# Nanobody substitutions against a YCII-related domain-containing protein

The target is a YCII-related domain-containing protein.

Target sequence: MKEFALIFRLKDISDFKPSPEQMQERMNWLGGIAAQNKIVDKGNTLLPSPESAKTIQPNNVVTDGPYTEIKEFISGYLVVKAENIEEAVEMAKGNPIFDQVGGSIEVREVLKRD

Starting nanobody: QVQLQESGGGLVQPGGSLRLSCAASGFIFSTGVMSWVRQAPGEGREWVSYINMGSGFTYYARSVKGRFTIARDNVKNTLYLLMDSLKSDDTAVYYCARTTMSVYTGEITIHWGQGTQVTVSS

This is the structural model for those sequences.
């Protein structure tokens, strides 16, 4: 099986509103992946506040907050295993991030290292 | 104490239908994930379907999609698997399972039923 990173993004830091209900729904969705024995890395939620994130760029440039060049920020990640990218996309459907305005999941195949 | 008891298995001819039931107790039925998993003779366990008990989202293994339906009755605390167009390679012990993940530790917990035999033969 191949491994796929699922990269979670939101458009506005004000949309980052963790609640017990949202956390439970994320755990329920992740439980569905676990039921298939397809979790590689359960991942983490990433805090987006200027106090909790920095971006480092060439010439010693450091800015507060996450990288937002595309008008979005990464709110979390995890790694799953699947036969192909189409399966990984299907596994990502039903994630509660799609109930949030501007929420998205980017699916990226992990390079195998020999 | 989480308790899961499957029933409704039996002998059925190819092309036939069967409804499996899983009576559940010892947890808030509308939480976590519930699954059907099967094990054919001499094989490992094969995941069949799950339902997110909170959102109602369902998902199916490719081998059963379009033929099987996972469903629930929240009043009776019962999970169902409706099996149509049965084939001989559907012969297996079918298990009901509940999967939870702790929001605090990330620990995955799976509770299994005892299984019910489904046999598809001419």
């Amino acid at each position: 099986m191949k491994e796929f990173a699922l990269i979670f993004r939101l458009k506005d830091i004000s949309d980052f509103k963790p609640s017990p209900e949202q956390m439970q729904e994320r755990m329920n969705w992740l439980g569905g992946i676990a039921a298939q024995n397809k979790i590689v890395d359960k991942g983490n939620t990433l805090l987006p506040s200027p106090e909790s994130a920095k971006t480092i760029q060439p010439n010693n440039v450091v800015t507060d907050g996450p990288y937002t060049e595309i008008k979005e920020f990464i709110s979390g990640y995890l790694v799953v295993k699947a036969e192909n990218i189409e399966e990984a996309v299907e596994m990502a459907k039903g994630n509660p991030i799609f109930d949030q305005v501007g929420g998205s999941i980017e699916v990226r195949e992990v390079l195998k290292r020999d | 104490q989480v308790q899961l008891q499957e029933s409704g298995g039996g002998l059925v001819q190819p092309g036939g239908s069967l409804r499996l039931s899983c009576a559940a107790s010892g947890f808030i039925f509308s939480t976590g994930v519930m699954s059907w998993v099967r094990q054919a003779p001499g094989e490992g366990r094969e995941w069949v379907s799950y339902i997110n008990m909170g959102s109602g989202f369902t998902y199916y293994a490719r081998s059963v999609k379009g033929r099987f339906t996972i469903a629930r009755d929240n009043v009776k605390n019962t999970l169902y698997l409706l099996m149509d167009s049965l084939k001989s390679d559907d012969t297996a012990v079918y298990y009901c399972a509940r999967t939870t993940m702790s929001v605090y530790t990330g620990e995955i917990t799976i509770h299994w039923g005892q299984g019910t035999q489904v046999t598809v033969s001419s």

All structures and binding effects here come from computational prediction, not from laboratory measurement.

## 1. V33S/Y59K/T99L/G106Q

In the starting nanobody, Val33 (CDR1) rests on target Asn28, Gly31 and Gly32, and Tyr59 (CDR2) on target Glu90. In CDR3, Thr99 meets target Gly31 and Gly106 grazes target Lys42. With these substitutions, predicted affinity falls sharply.

The variant cannot be placed reliably on the target. Lost packing at 33 or 59, or crowding at 99, could be responsible. The starting sequence remains the parent, meaning the best design so far, on which the next is built.

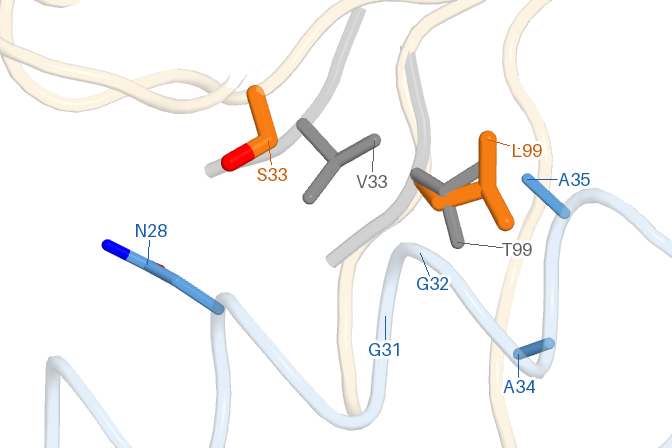
V33S and T99L laid onto the parent's pose, with old side chains gray, new ones orange, and target Asn28, Gly31, Gly32, Ala34 and Ala35 blue. The close-ups each come from a single predicted structure, whose polar contacts are dashed; the description keeps to bonds found in a majority of the models.

## 2. S55H/I108L

Ser55 (CDR2) just reaches target Glu25, while Ile108 (CDR3) leans on target Ala34. The S55H/I108L mutant is predicted to bind more avidly than the parent.

Leu108 covers target Gly31 as well as Ala34, whereas His55 stays peripheral. Binder Tyr59 gains a hydrogen bond to target Glu87, and CDR3 packs more widely, though binder Val33 and Tyr50 lose some contact. Leucine may fit better over the helix surface that glycine leaves open, but neither substitution is tested alone. Both are carried forward.

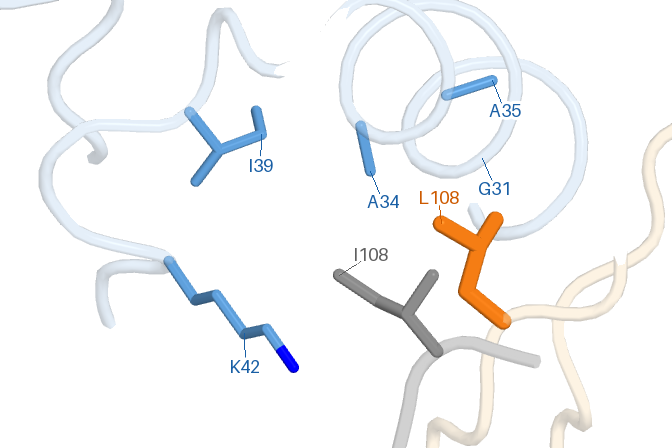
I108L beside target Gly31, Ala34 and Ala35.

## 3. G32A/Y50R/F57L/Y59H

Binder Gly32 (CDR1) brushes target Asn28. In CDR2, Tyr50 contacts target Gln36, Phe57 lies over target Lys93 and Gly94, and Tyr59 engages target Glu87 and Glu90. Assessed computationally, this design badly underperforms the parent and is dropped.

No dependable binding mode emerges. Replacing three large aromatics plausibly strips CDR2 of much of its packing surface.

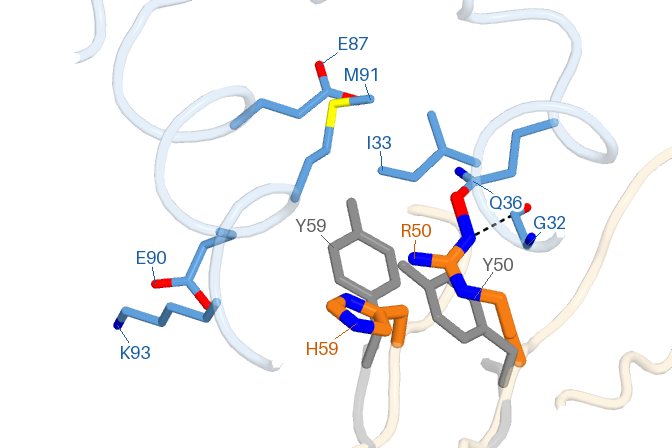
Y50R and Y59H with target Gly32, Gln36, Glu87 and Glu90.

## 4. V33L/H55I

Binder Val33 sits against target Asn28 and Gly32, and His55 skims target Glu25 and Gly94. Benchmarked against the parent, V33L/H55I ranks about equally for predicted binding.

Leu33 keeps only target Gly32, and Ile55 finds target Pro96. The backbone of binder Met101 also bonds to target Gln24, and Leu108 reaches target Ala35. These added contacts bring no clear benefit, perhaps because the loss at Asn28 offsets them. The parent stays.

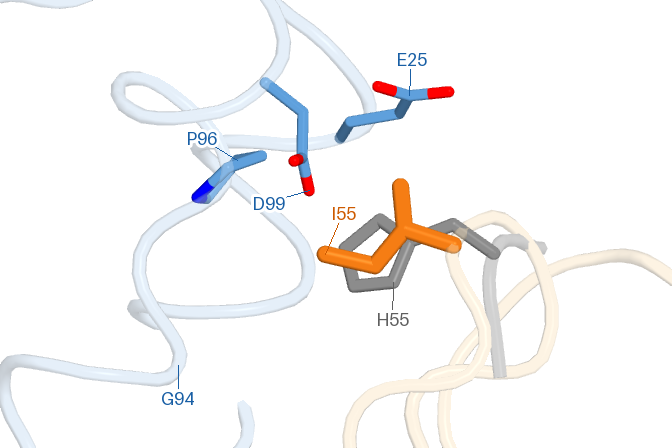
H55I among target Glu25, Gly94, Pro96 and Asp99.

## 5. Y50W/I110R

Binder Tyr50 touches target Gln36, and Ile110 (CDR3) touches target Ala35. When Y50W/I110R is introduced, predicted binding weakens.

Trp50 adds contact with target Gly32, Arg110 still meets target Ala35, and binder Asn52 bonds to target Asn28. However, Leu108 slips off target Gly31. The larger ring may shift the binder, or a charge may be a poor partner for alanine's methyl group. Neither substitution is kept.

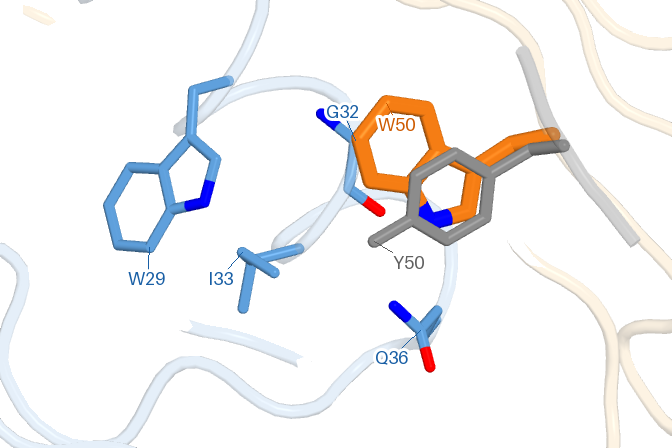
Y50W near target Trp29, Gly32, Ile33 and Gln36.

## 6. V33Y/Y59F/T99N/S102T

Binder Val33 covers target Asn28 and Gly32, and Tyr59 bonds to target Glu87. In CDR3, Thr99 rests on target Gly31 and Ala35, and Ser102 grazes target Met27. The modelled complex is likely far looser than the parent's, so the design is discarded.

Its pose is uncertain. Tyrosine at 33 may be too large so close to the helix, and phenylalanine at 59 has no hydroxyl to offer, but the effects cannot be separated.

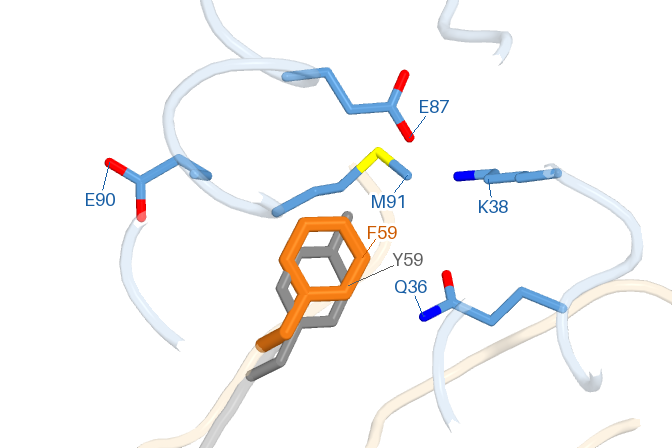
Y59F with target Glu87, Glu90 and Met91.

## 7. F57Y/V103K

Binder Phe57 lies on target Lys93 and Gly94, and Val103 (CDR3) on target Met23, Gln24 and Met27. Through F57Y/V103K, predicted affinity drops steeply.

Tyr57 has no lasting contact, and Lys103 retains only target Met27. Binder Tyr59 loses its bond to target Glu87, while Met101 and Leu108 leave target Gly31. Such scattered losses suggest that the whole binder seats differently, without showing which substitution causes it. The parent is retained.

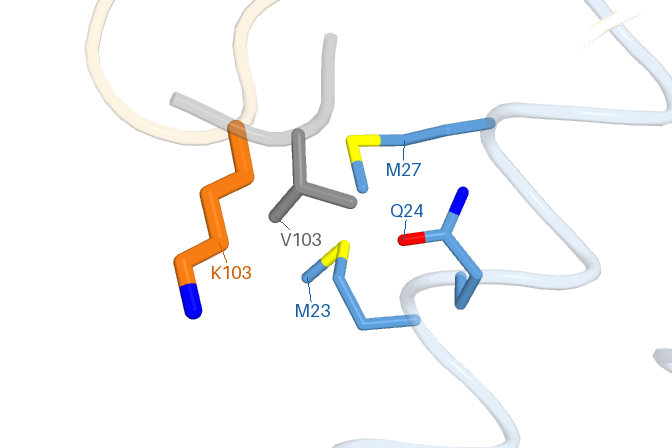
V103K beside target Met23, Gln24 and Met27.

## 8. H55N/M101L/T109V/I110K

Binder Met101 (CDR3) spans target Met27, Leu30 and Gly31, and Ile110 meets target Ala35. Binder His55 is peripheral, and Thr109 has no consistent partner. This mutant is expected to bind far less avidly than the parent and is set aside.

Leu101 misses target Gly31, as does Leu108, and Lys110 makes only glancing contacts. Despite some gains elsewhere, binder Trp47 loses target Ala35 and Tyr59 loses its hydrogen bond. Branched leucine may be unable to follow the helix as flexible methionine does, and lysine may suit the small nonpolar patch poorly.

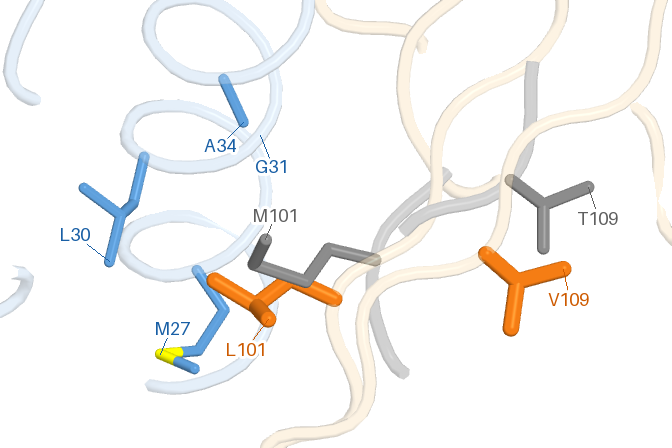
M101L and T109V with target Met27, Leu30, Gly31 and Ala34.

## 9. Y50S/N52K

In CDR2, Tyr50 leans on target Gln36, and Asn52 hydrogen-bonds to target Glu25. On assessment, Y50S/N52K is predicted to perform far below the parent, which stays.

Lysine near a glutamate looks attractive, but there is no trustworthy pose to support a salt bridge. Serine may leave a gap, or lysine may be too long for its site.

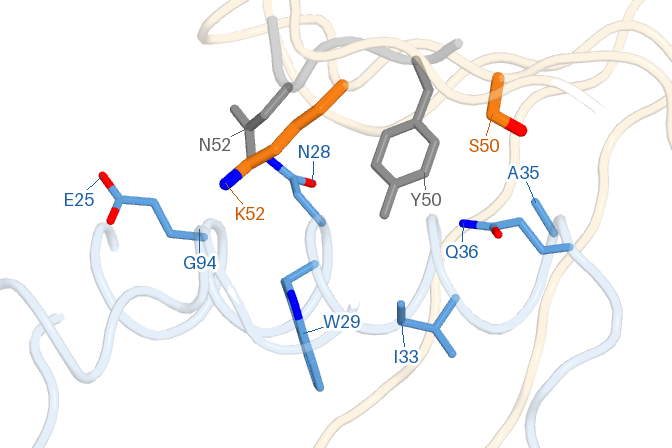
N52K and Y50S near target Glu25, Asn28, Trp29 and Gln36.

## 10. N52H/H55S/T100V/V103K

Binder Asn52 bonds to target Glu25, His55 skims target Glu25 and Gly94, Thr100 (CDR3) has no regular partner, and Val103 contacts target Met23, Gln24 and Met27. Benchmarked against the parent, this variant ranks far higher for predicted binding.

His52 settles against target Trp29 and Gly94 and bonds to the Gly94 backbone. Lys103 lies along target Pro20, Met23 and Gln24, its own backbone bonding to Gln24. The backbone of binder Met101 bonds to target Gln24 and Asn28, and Leu108 adds target Ala35. Ser55 and Val100 touch only lightly.

Histidine probably helps by bridging two helical segments, while lysine seems to offer its long hydrocarbon stem more than its charge. V103K also appears in the much weaker design 7, so context likely matters and no substitution earns sole credit. All four pass into the new parent.

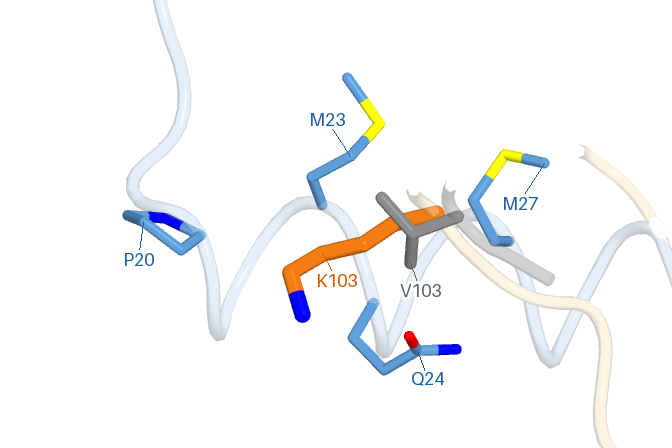
V103K with target Pro20, Met23, Gln24 and Met27.

## 11. M101L/I110K

Binder Met101 now combines backbone hydrogen bonds with packing against target Met27, Leu30 and Gly31, and Ile110 rests on target Ala35. When M101L/I110K enters the parent, predicted binding is greatly weakened, and the pair is rejected.

No convincing complex is obtained. The result echoes design 8 and suggests that at least one of these hydrophobic side chains is hard to replace.

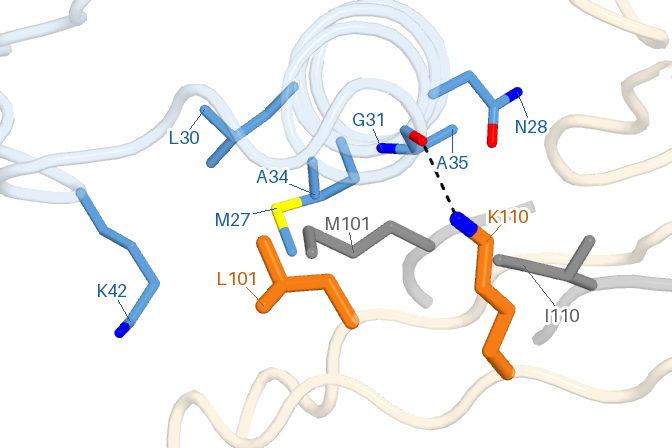
M101L and I110K beside target Met27, Leu30, Gly31 and Ala35.

## 12. G54I/F57Y/M101L/L108S

Binder Gly54 (CDR2) has no stable contact, and Phe57 covers target Lys93 and Gly94. Met101 and Leu108 share target Gly31, with Leu108 extending to target Ala34 and Ala35. The predicted complex is likely much looser than the parent's, so nothing is kept.

The binding geometry is unresolved. Serine would remove most of the nonpolar surface at 108, though any of the other substitutions could contribute.

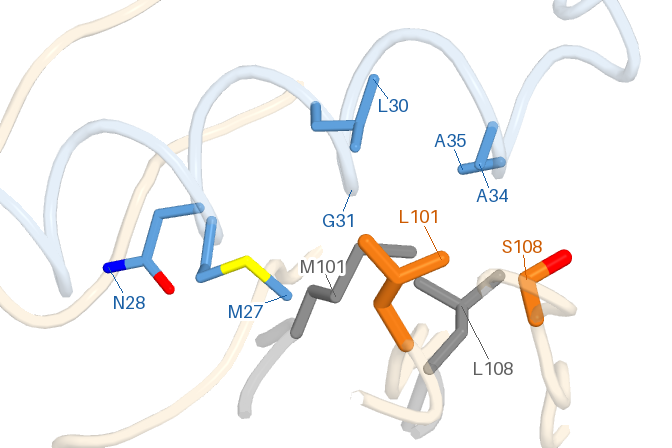
M101L and L108S with target Met27, Leu30, Gly31, Ala34 and Ala35.

## 13. Y59F/V100T/S102D/I110N

Binder Tyr59 bonds to target Glu87 and rests on Glu90, Val100 and Ser102 lie loosely near target Gln24, and Ile110 contacts target Ala35. These substitutions lower computed affinity sharply, and the parent stands.

Phe59 contacts target Glu90 and Met91 but cannot make the hydrogen bond. Asn110 only grazes target Ala35, and Leu108 loses it, while Thr100 and Asp102 remain marginal. The missing hydroxyl and thinner cover over the alanine are plausible causes.

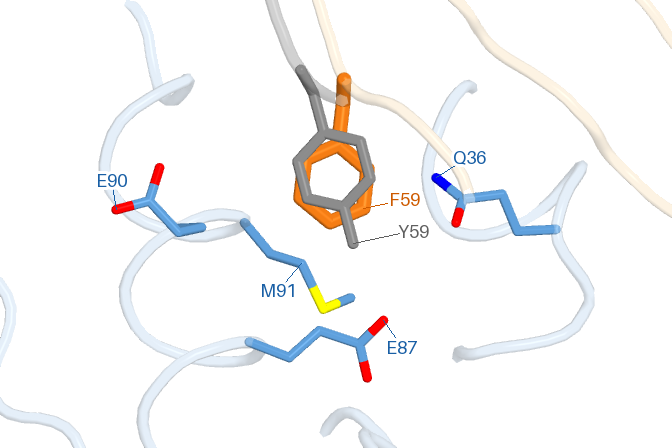
Y59F among target Gln36, Glu87, Glu90 and Met91.

## 14. F57Y/S102A

Binder Phe57 sits on target Lys93 and Gly94, and Ser102 brushes target Gln24 and Met27. The F57Y/S102A mutant is expected to bind about as well as the parent.

Tyr57 preserves the ring contacts and bonds to the side chain and backbone of target Glu90. Meanwhile His52 loses its bond to target Gly94, and Leu108 leaves target Ala35, so gains and losses may cancel. Tyrosine appears tolerable at 57 in this setting, but the parent is unchanged.

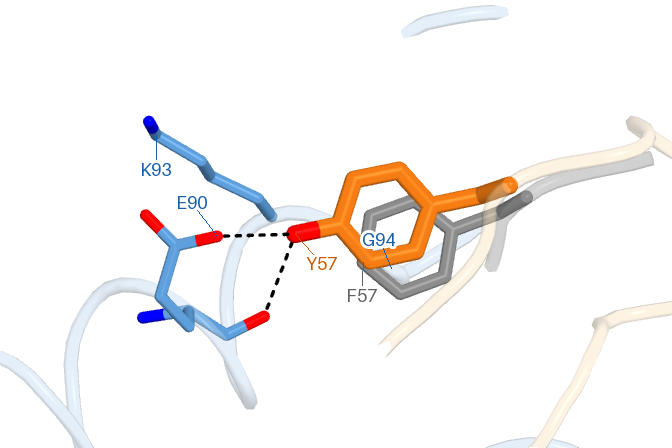
F57Y beside target Glu90, Lys93 and Gly94.

## 15. Y59D/V100H

Binder Tyr59 engages target Glu87 and Glu90, while Val100 just reaches target Gln24 and Asn28. Assessed by prediction, Y59D/V100H falls far short of the parent and is dropped.

There is no reliable pose to inspect. Aspartate would remove the ring and put a negative charge beside two glutamates, so repulsion is a reasonable guess, although His100 may also interfere.

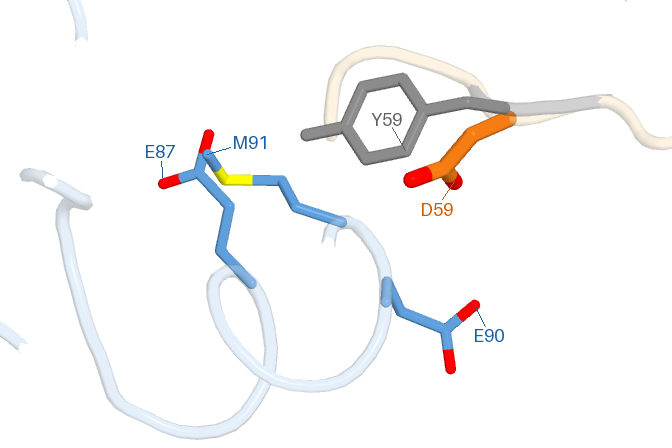
Y59D laid onto the parent's pose, with target Glu87, Glu90 and Met91.

## 16. F57Q/K103W

Binder Phe57 covers target Lys93 and Gly94, and Lys103 runs along target Pro20, Met23 and Gln24. Measured up against the parent in the predictions, F57Q/K103W ranks far lower for binding and is not adopted.

Its placement is doubtful. Glutamine lacks a broad nonpolar face to lay over glycine, and tryptophan may be too bulky where lysine can bend.

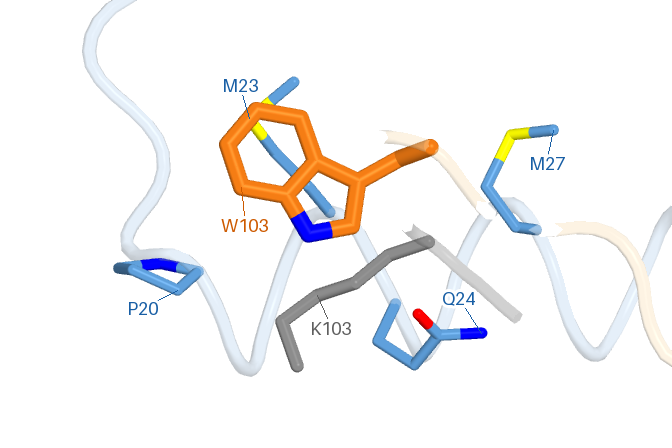
K103W near target Pro20, Met23, Gln24 and Met27.

## 17. V33Q/F57L/Y59K/G106F

Binder Val33 touches target Asn28, and Gly106 skims target Met27. Phe57 and Tyr59 together cover target Glu87, Glu90, Lys93 and Gly94. When these substitutions are introduced, predicted binding is severely weakened, and the parent stays.

The variant has no well-defined position on the target. As in design 3, both aromatics are replaced, and a complementary charge at 59 does not rescue this combination.

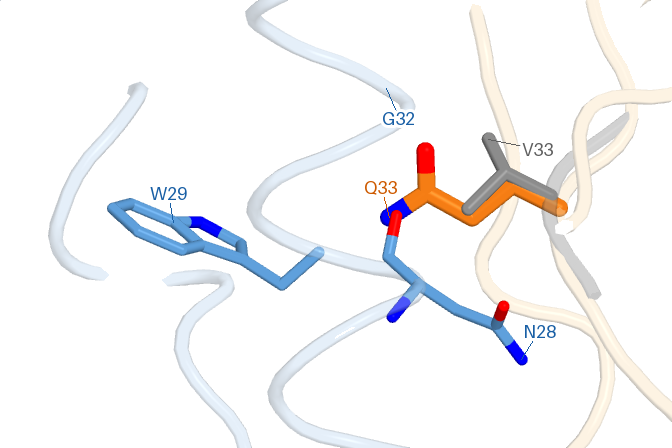
V33Q laid onto the parent's pose, with target Asn28, Trp29 and Gly32.

## The best design and what the target favors

Design 10 is the best overall, with far better predicted binding than the start and a confidently modelled interface. It carries N52H/T100V/V103K/I108L, with position 55 back at its original serine.

Final nanobody: QVQLQESGGGLVQPGGSLRLSCAASGFIFSTGVMSWVRQAPGEGREWVSYIHMGSGFTYYARSVKGRFTIARDNVKNTLYLLMDSLKSDDTAVYYCARTVMSKYTGELTIHWGQGTQVTVSS

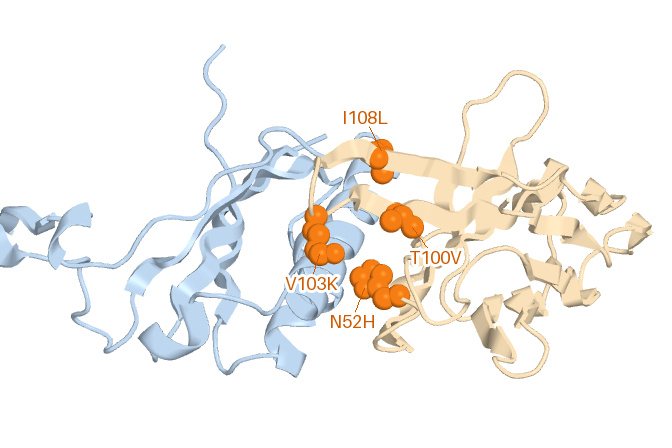
The final complex, with the target pale blue, the binder pale orange, and side chains that differ from the start as orange spheres.

The predictions favor a CDR3 that lays nonpolar side chains along the target's helical surface from Pro20 to Gln36. Binder Met101 covers target Met27, Leu30 and Gly31, Leu108 covers target Gly31, Ala34 and Ala35, and Ile110 adds to the Ala35 contact. A long, flexible Lys103 reaches target Pro20, though it succeeds only alongside the other design 10 substitutions. Backbone hydrogen bonds to target Gln24 and Asn28 appear to secure the loop, with binder Val33, Thr99 and framework Trp47 completing this face.

In CDR2, the predictions favor rings: His52 between target Trp29 and Gly94, phenylalanine (or, in one setting, tyrosine) at 57 over target Lys93 and Gly94, and Tyr59 with its hydrogen bond to target Glu87. Binder positions 55 and 102 seem more forgiving.

Predicted binding is worse in every design that replaces binder Tyr50, Tyr59 or Thr99, removes the ring at 57, puts leucine at 101, or makes 108 or 110 polar or charged. Those substitutions always come with others, so treat them as likely liabilities, and preserve close nonpolar packing before adding charge or bulk.